# Substitutions in a minibinder against a YCII-related protein

Target, a YCII-related domain-containing protein from Nocardiaceae: MFVISSTYTRPLERGETVVTEHLAFLDQCYDAGRFIASGPRHPFTGGLIIARGDDENEVRALMGNDPMVREGVAHYDYLHFHPSRAVHPDLVES

Starting binder, 91 residues: SKYLEEQKAVMKEAFEEEAKKLSPEERKKARKRYERYRKNLKKIYQRGMPPSIDEEEDISPEEKAAMRRILRRLFEHSLAMAEREAAARRQ

Predicted structure:
């Protein structure tokens, strides 16, 4: 499982095409069961995503489809971890 | 919130600098927008709801540019604050 931290390279405005396309990308990832939770960081300089996956290269390839990455608006950092305790037992890795 | 109070202070300082560049009539409109954005700052910067400057009515190109400069200064300050907090926690 991964904690994925985003940092924006500039301030965002609502209604930018890249923002709308980014939200659609997130929806696709949620629909595919790839993301557990996500939201803005505090302060709002980027976001944070909790994502399924065992292979960092595969997760990086997935995130490379994010329009924000393609347009240079966001940079992603990755922390790999193995959940040993969770509120939902199906999140635990054996 | 510590971040919210610092963000409000930076936004006020940036607005006062930008307002000097506007005509008196533009300044009146800009102050009304500034007060609305200031009241909504928590939603913008804590809940991830970016502002929509291009959807503002009766906004001149000069005022759009001024607002974008204010938002950029606020964003850069927020990045610097986050970096200082991270460095302090590592010590």
């Amino acid at each position: 499982m991964f904690v994925i931290s985003s940092t924006y390279t500039r301030p965002l405005e609502r209604g930018e095409t890249v923002v709308t396309e980014h939200l659609a990308f997130l929806d696709q990832c949620y629909d595919a069961g790839r993301f557990i939770a996500s939201g803005p960081r505090h302060p709002f300089t980027g976001g944070l995503i909790i994502a399924r996956g065992d292979d960092e290269n595969e997760v990086r390839a997935l995130m490379g489809n994010d329009p924000m990455v393609r347009e240079g608006v966001a940079h992603y950092d990755y922390l790999h971890f193995h959940p040993s305790r969770a509120v939902h037992p199906d999140l635990v890795e054996s | 919130s510590k971040y919210l109070e610092e963000q409000k202070a930076v936004m006020k300082e940036a607005f006062e600098e930008e307002a000097k560049k506007l005509s008196p009539e533009e300044r009146k409109k800009a102050r009304k927008r500034y007060e609305r954005y200031r009241k909504n700052l928590k939603k913008i910067y804590q809940r991830g709801m970016p502002p929509s400057i291009d959807e503002e009515e009766d906004i001149s190109p000069e005022e759009k540019a001024a607002m974008r400069r204010i938002l950029r200064r606020l964003f850069e300050h927020s990045l610097a604050m986050a970096e200082r907090e991270a460095a302090a926690r590592r010590q």

The site centred on two stretches of the target, Tyr8 to Arg14 and His42 to Thr45, both mostly loop. The binder met them with three helices and the loop between helices 2 and 3. All structures and outcomes here were computed, so every statement about binding is a prediction.

## Methionine 49 to phenylalanine

The binder's loop residue Met49 only grazed target Phe44. Changing it to phenylalanine yielded a tighter predicted binder. The ring packed against target Tyr8, Leu12, Val19, His22, Leu23 and Met68, while its backbone hydrogen-bonded to Arg14. It probably helped by filling a largely hydrophobic pocket that methionine had left unused. This candidate became the baseline.

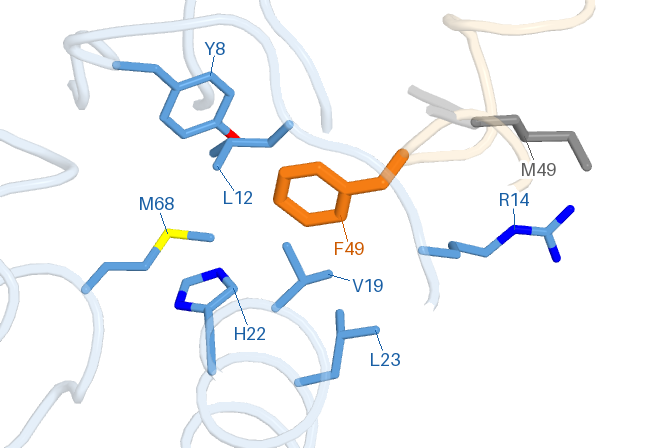
Methionine 49 to phenylalanine, with the old side chain gray, the new one orange, and target residues including Tyr8, Leu12, Val19 and Met68 blue. These views use one predicted model apiece and draw its polar contacts as dashes; only those that persist from model to model count as bonds in the text.

## Phenylalanine 49 to glycine

Binder Phe49 occupied that pocket. Introducing glycine greatly decreased predicted affinity, and no reliable complex emerged. Losing the side chain presumably emptied the pocket and loosened the loop.

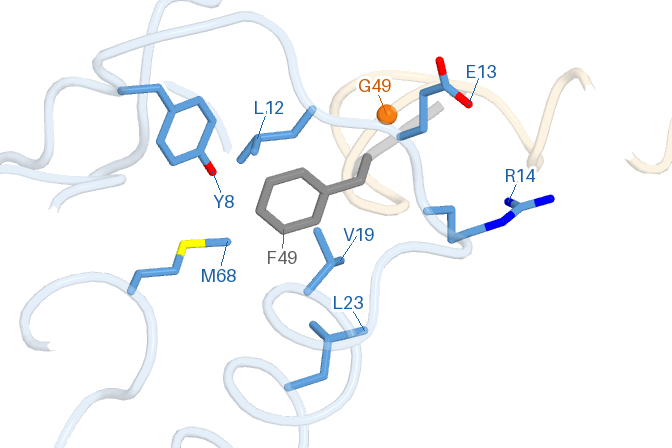
Phenylalanine 49 to glycine, near target Tyr8, Leu12, Val19 and Met68.

## Serine 52 to histidine

Ser52, in the binder's loop, hydrogen-bonded to target Glu13. With histidine there, predicted affinity fell below the baseline. His52 kept the bond, packed against Glu13, Gly15 and Glu16, and made a backbone bond with Arg14. However, binder Phe49 lost touch with target His22 and Leu23, suggesting that the new surface contacts came at the pocket's expense.

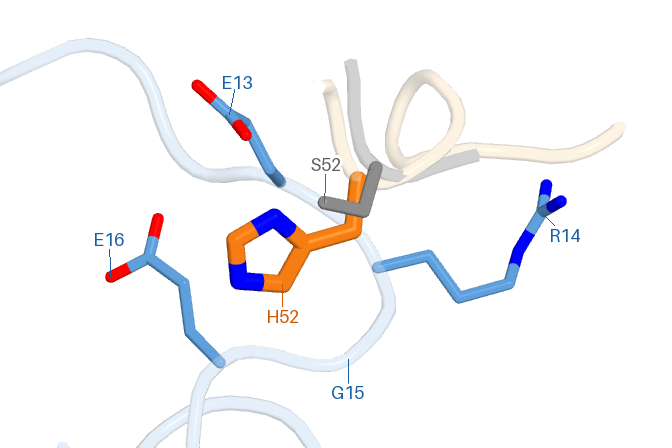
Serine 52 to histidine, beside target Glu13 through Glu16.

## Proline 50 to glutamate

Binder Pro50 rested on target Glu13 and shared a backbone hydrogen bond with Arg14. Glutamate yielded a much looser predicted binder, with no dependable placement on the target. A negative charge near target Glu13 and Glu16 may have been repelled.

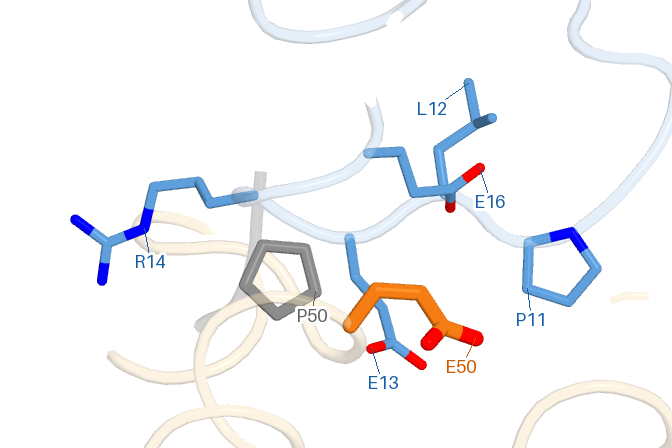
Proline 50 to glutamate, laid onto the earlier design's pose near target Glu13, Arg14 and Glu16.

## Phenylalanine 75 to tyrosine

Phe75, on the binder's helix 3, lay against target Tyr8, Thr9, Arg10, Pro11 and Thr45. Introducing tyrosine decreased predicted affinity. Tyr75 hydrogen-bonded to the backbone of Tyr8 and Thr45 but lost Thr9. The bonds perhaps did not repay the cost of accommodating a hydroxyl and stripping its water.

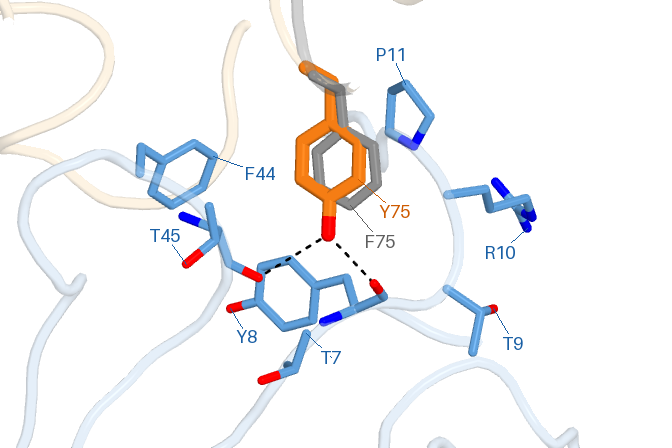
Phenylalanine 75 to tyrosine, against target Tyr8 through Pro11 and Thr45.

## Proline 51 to glutamine

The binder's loop residue Pro51 brushed target Glu13 and Arg14. After substitution with glutamine, predicted affinity declined. Gln51 hardly reached Arg14, and elsewhere binder Phe49 lost target Leu23 and binder Ala82 lost target Pro43. Proline's rigidity may have been holding the loop in shape.

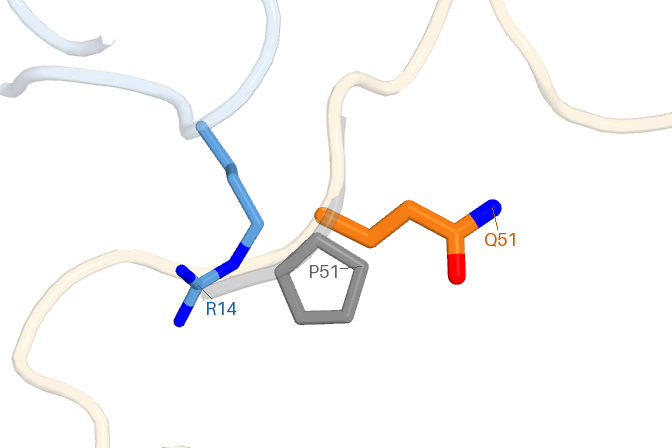
Proline 51 to glutamine, near target Arg14.

## Arginine 72 to glutamate and phenylalanine 75 to alanine

On binder helix 3, Arg72 touched target Pro11 and Phe75 covered the patch around Tyr8. Glutamate at 72 with alanine at 75 yielded a far looser predicted binder that could not be placed reliably. The charge reversal, the missing ring or both could have been responsible.

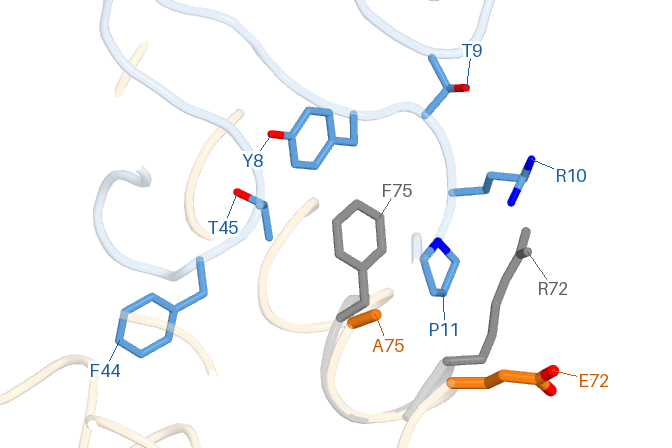
Arginine 72 to glutamate and phenylalanine 75 to alanine, with target Tyr8 through Pro11, Phe44 and Thr45.

## Phenylalanine 75 to histidine and serine 78 to alanine

Binder Ser78, a helical turn beyond Phe75, packed against target Pro43. Introducing histidine at 75 and alanine at 78 left predicted affinity about unchanged. His75 touched target Tyr8, Arg10 and Pro11 and hydrogen-bonded to the Tyr8 backbone, while Ala78 made little contact. A flat ring with a polar bond may have offset the reduced packing, though alanine's share was unknown. The baseline was kept.

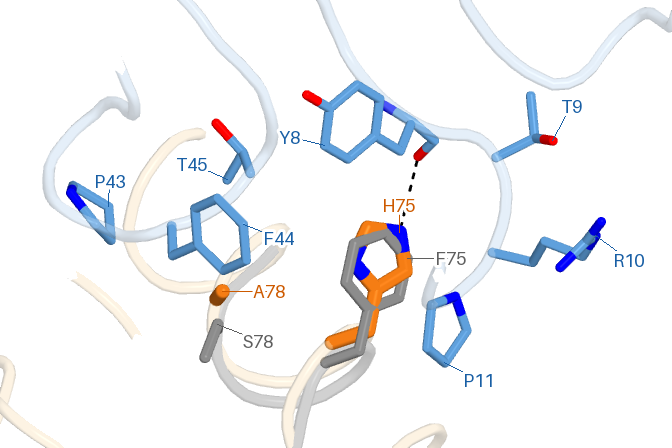
Phenylalanine 75 to histidine and serine 78 to alanine, with target Tyr8, Arg10, Pro11 and Pro43.

## Tyrosine 45 to alanine

Tyr45, on the binder's helix 2, packed against target Phe44. With alanine there, predicted affinity dropped. Ala45 scarcely reached Phe44 or Pro40, and binder Phe49 lost target Leu23. The exposed Phe44 ring probably needed a larger partner.

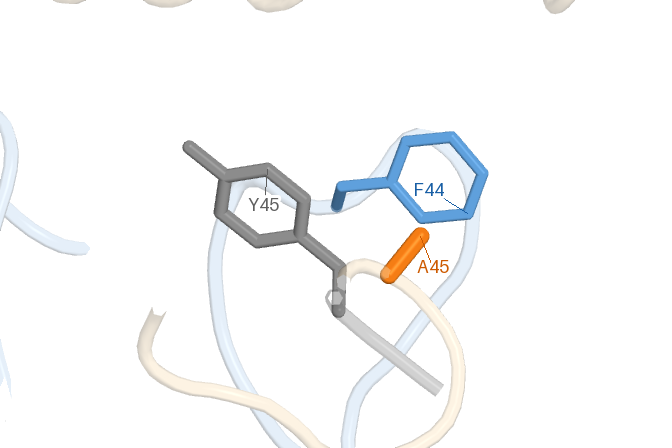
Tyrosine 45 to alanine, facing target Phe44.

## Phenylalanine 75 to methionine

Binder Phe75 bridged the target's Tyr8 to Pro11 stretch and Thr45. Methionine yielded a much looser predicted binder. It retained the first stretch but lost Thr45, and binder Tyr45 shifted from target Phe44 to Pro43. A flexible chain may have seated less well than a ring, although the contacts hardly explained so large a drop.

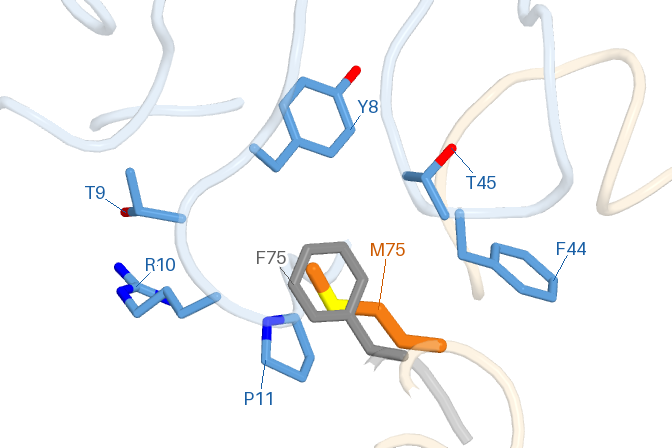
Phenylalanine 75 to methionine, with target Tyr8 through Pro11 and Thr45.

## Phenylalanine 75 to asparagine

Introducing asparagine in place of the same bridging ring sharply decreased predicted affinity, leaving the binding position uncertain. The short amide was probably unable either to fill the patch or to reach compensating hydrogen bonds.

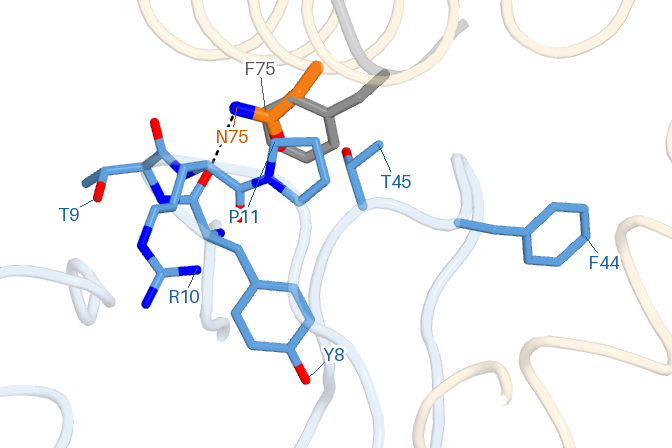
Phenylalanine 75 to asparagine, with target Tyr8 through Pro11, Phe44 and Thr45.

## Tyrosine 3 to glutamate and phenylalanine 75 to glutamine

Tyr3, on binder helix 1, lay against target His42 and Pro43, and Phe75 occupied its patch by Tyr8. With glutamate at 3 and glutamine at 75, predicted affinity was roughly maintained. Glu3 hydrogen-bonded to His42. Gln75 bonded to the target backbone at Tyr8, Arg10 and Phe44 and still packed against Pro11 and Thr45. Its greater reach than asparagine may have let polar bonds stand in for the ring, but Glu3 could also have compensated. Neither substitution was carried forward.

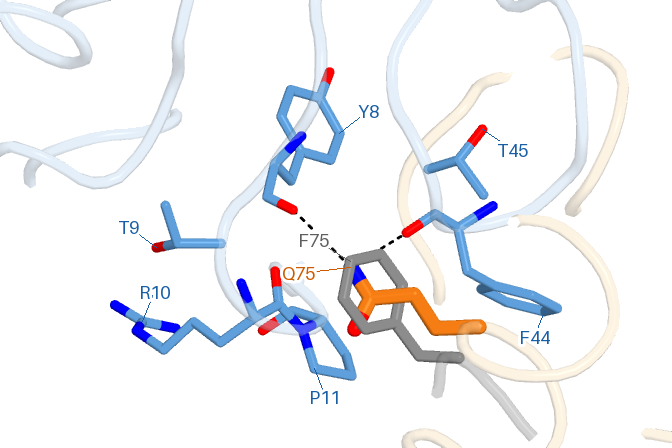
Phenylalanine 75 to glutamine, with target Tyr8, Arg10, Phe44 and Thr45.

## Glutamine 7 to alanine and phenylalanine 75 to alanine

Gln7, on binder helix 1, hydrogen-bonded to the backbone of target Pro43, while Phe75 covered the patch by Tyr8. Alanine at both positions yielded a far looser predicted binder with no credible complex. Other candidates had lost the Gln7 bond without such a collapse, so the missing ring was the likelier cause, though it was not isolated.

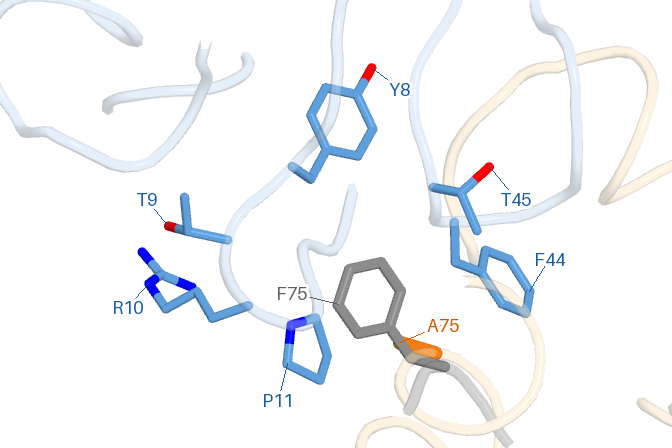
Phenylalanine 75 to alanine, with target Tyr8 through Pro11, Phe44 and Thr45.

## Tyrosine 45 to histidine and methionine 81 to valine

Binder Tyr45 rested on target Phe44, and Met81 on helix 3 just skimmed target Pro43. Introducing histidine at 45 and valine at 81 increased predicted affinity. His45 kept the Phe44 contact, Val81 packed against Pro43, and binder Tyr3 gained a hydrogen bond to the Phe44 backbone. The smaller side chains may have allowed a closer fit around this target loop, but neither could be credited alone. Both entered the baseline.

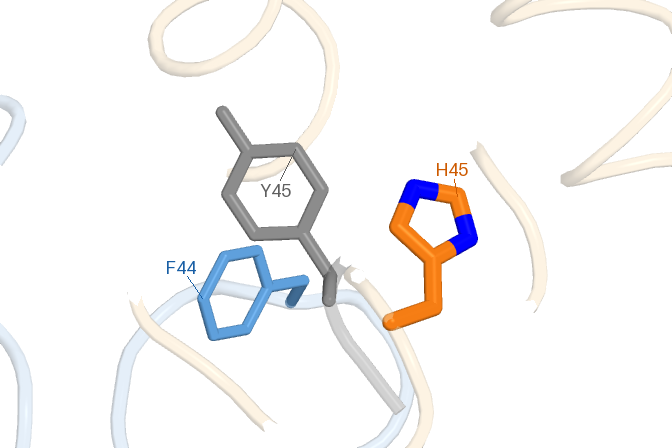
Tyrosine 45 to histidine, facing target Phe44.

## Glutamine 46 to isoleucine

Gln46, on binder helix 2, made only glancing contact with target Pro40. With isoleucine there, predicted affinity fell steeply and no trustworthy complex formed. So slight a contact did not explain the result, although a branched side chain might have disturbed the helix just before the binding loop.

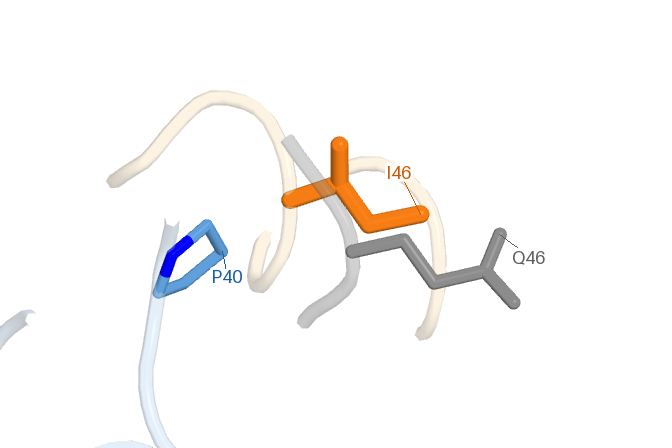
Glutamine 46 to isoleucine, laid onto the earlier design's pose near target Pro40.

## Phenylalanine 75 to threonine

Binder Phe75 still spanned target Tyr8 to Pro11 and Thr45. Threonine yielded a much looser predicted binder that lacked a convincing position on the target. Like asparagine, it was probably too short, and its branching also suits helices poorly.

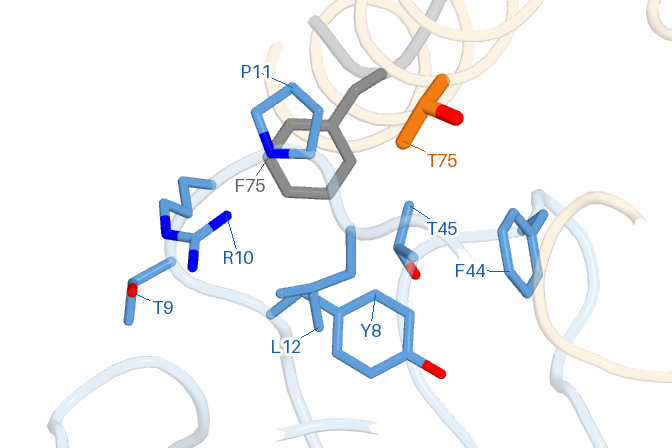
Phenylalanine 75 to threonine, with target Tyr8 through Leu12, Phe44 and Thr45.

## Proline 50 to tryptophan

Binder Pro50 now contributed only a backbone hydrogen bond with target Arg14. Introducing tryptophan greatly increased predicted affinity. Trp50 packed against target Pro11, Glu13 and Phe44, kept the Arg14 bond and added another backbone bond with Leu12. Binder Gly48 also bonded to Arg14, and binder Leu71 met Pro11. The broad, uncharged ring probably tied the two target loops together, while the new backbone NH supplied a donor that proline lacks. Given the glutamate result, freeing that NH was unlikely to suffice alone. This became the baseline.

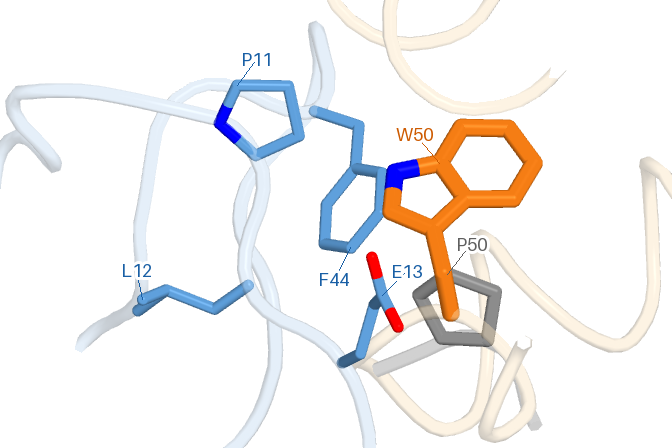
Proline 50 to tryptophan, with target Pro11, Leu12, Glu13 and Phe44.

## Phenylalanine 75 to leucine and serine 78 to arginine

Binder Phe75 held its usual patch, while Ser78 lightly touched target Pro43 through Thr45. With leucine at 75 and arginine at 78, predicted affinity decreased. Leu75 kept only Arg10 and Pro11. Arg78 packed against target Phe44 and bonded to its backbone, but binder Trp50 lost both Pro11 and Phe44. Reduced coverage by leucine or crowding by arginine could explain the decline.

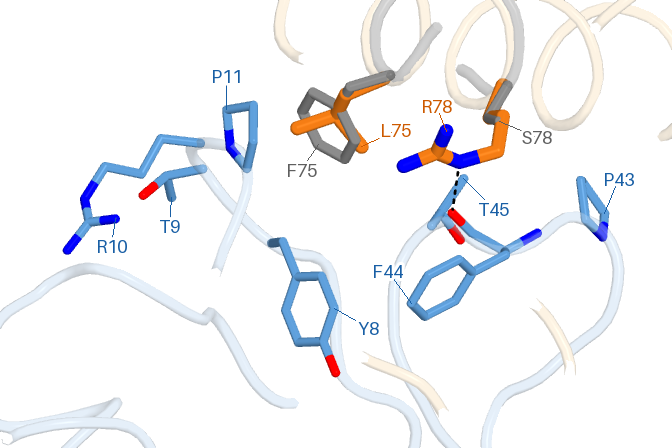
Phenylalanine 75 to leucine and serine 78 to arginine, with target Arg10, Pro11 and Phe44.

## Histidine 45 to tyrosine and isoleucine 53 to glutamate

Binder His45 lay against target Phe44, and the loop residue Ile53 held target Glu13 through packing and a backbone hydrogen bond. Tyrosine at 45 with glutamate at 53 yielded a looser predicted binder. Tyr45 preserved the Phe44 contact, but Glu53 all but left Glu13. Repulsion between the glutamates was plausible, though the return to tyrosine may also have contributed.

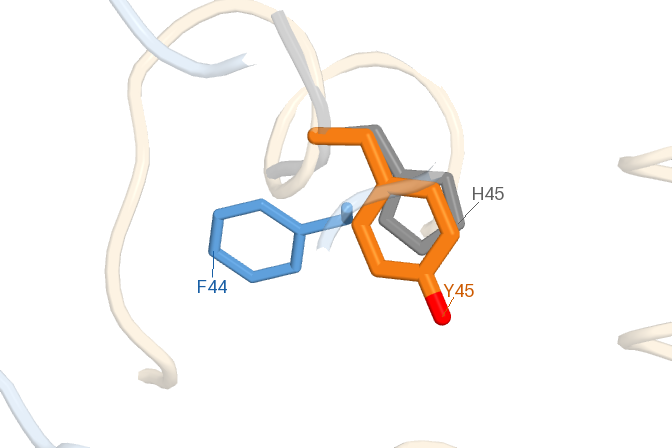
Histidine 45 to tyrosine, facing target Phe44.

## The final design

The best design carried methionine 49 to phenylalanine, tyrosine 45 to histidine, methionine 81 to valine and proline 50 to tryptophan. Its interface was modelled with confidence, and it was predicted to bind far better than the start.

Final binder: SKYLEEQKAVMKEAFEEEAKKLSPEERKKARKRYERYRKNLKKIHQRGFWPSIDEEEDISPEEKAAMRRILRRLFEHSLAVAEREAAARRQ

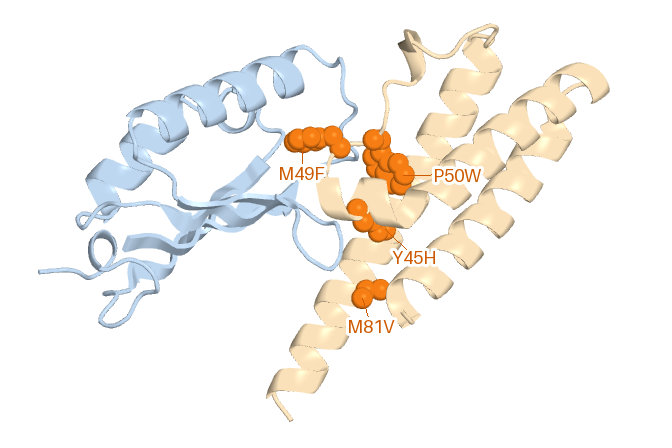
The whole final complex, with the target pale blue, the binder pale orange and the side chains that differ from the start as orange spheres.

## What this target wants from a binder

The predictions favored three aromatic anchors on the binder. Phe49 filled the target pocket lined by Tyr8, Leu12, Val19, His22 and Met68. Trp50 spanned target Pro11 and Phe44 while its backbone paired with Leu12 and Arg14. Phe75 covered target Tyr8 through Pro11 and Thr45. Histidine and glutamine at 75 matched it only alongside second substitutions, while tyrosine fared worse and methionine and short side chains much worse.

Around these anchors, the predictions favored a ring at binder position 45 against target Phe44, best as histidine paired with Val81 against target Pro43. They also favored keeping binder Gln46, Pro51 and Ser52. They argued against emptying the pocket at 49, and against acidic residues near target Glu13, clearly at position 50 and tentatively at 53. Extra hydrogen bonds did not reliably improve predicted binding, especially when packing at an anchor was lost.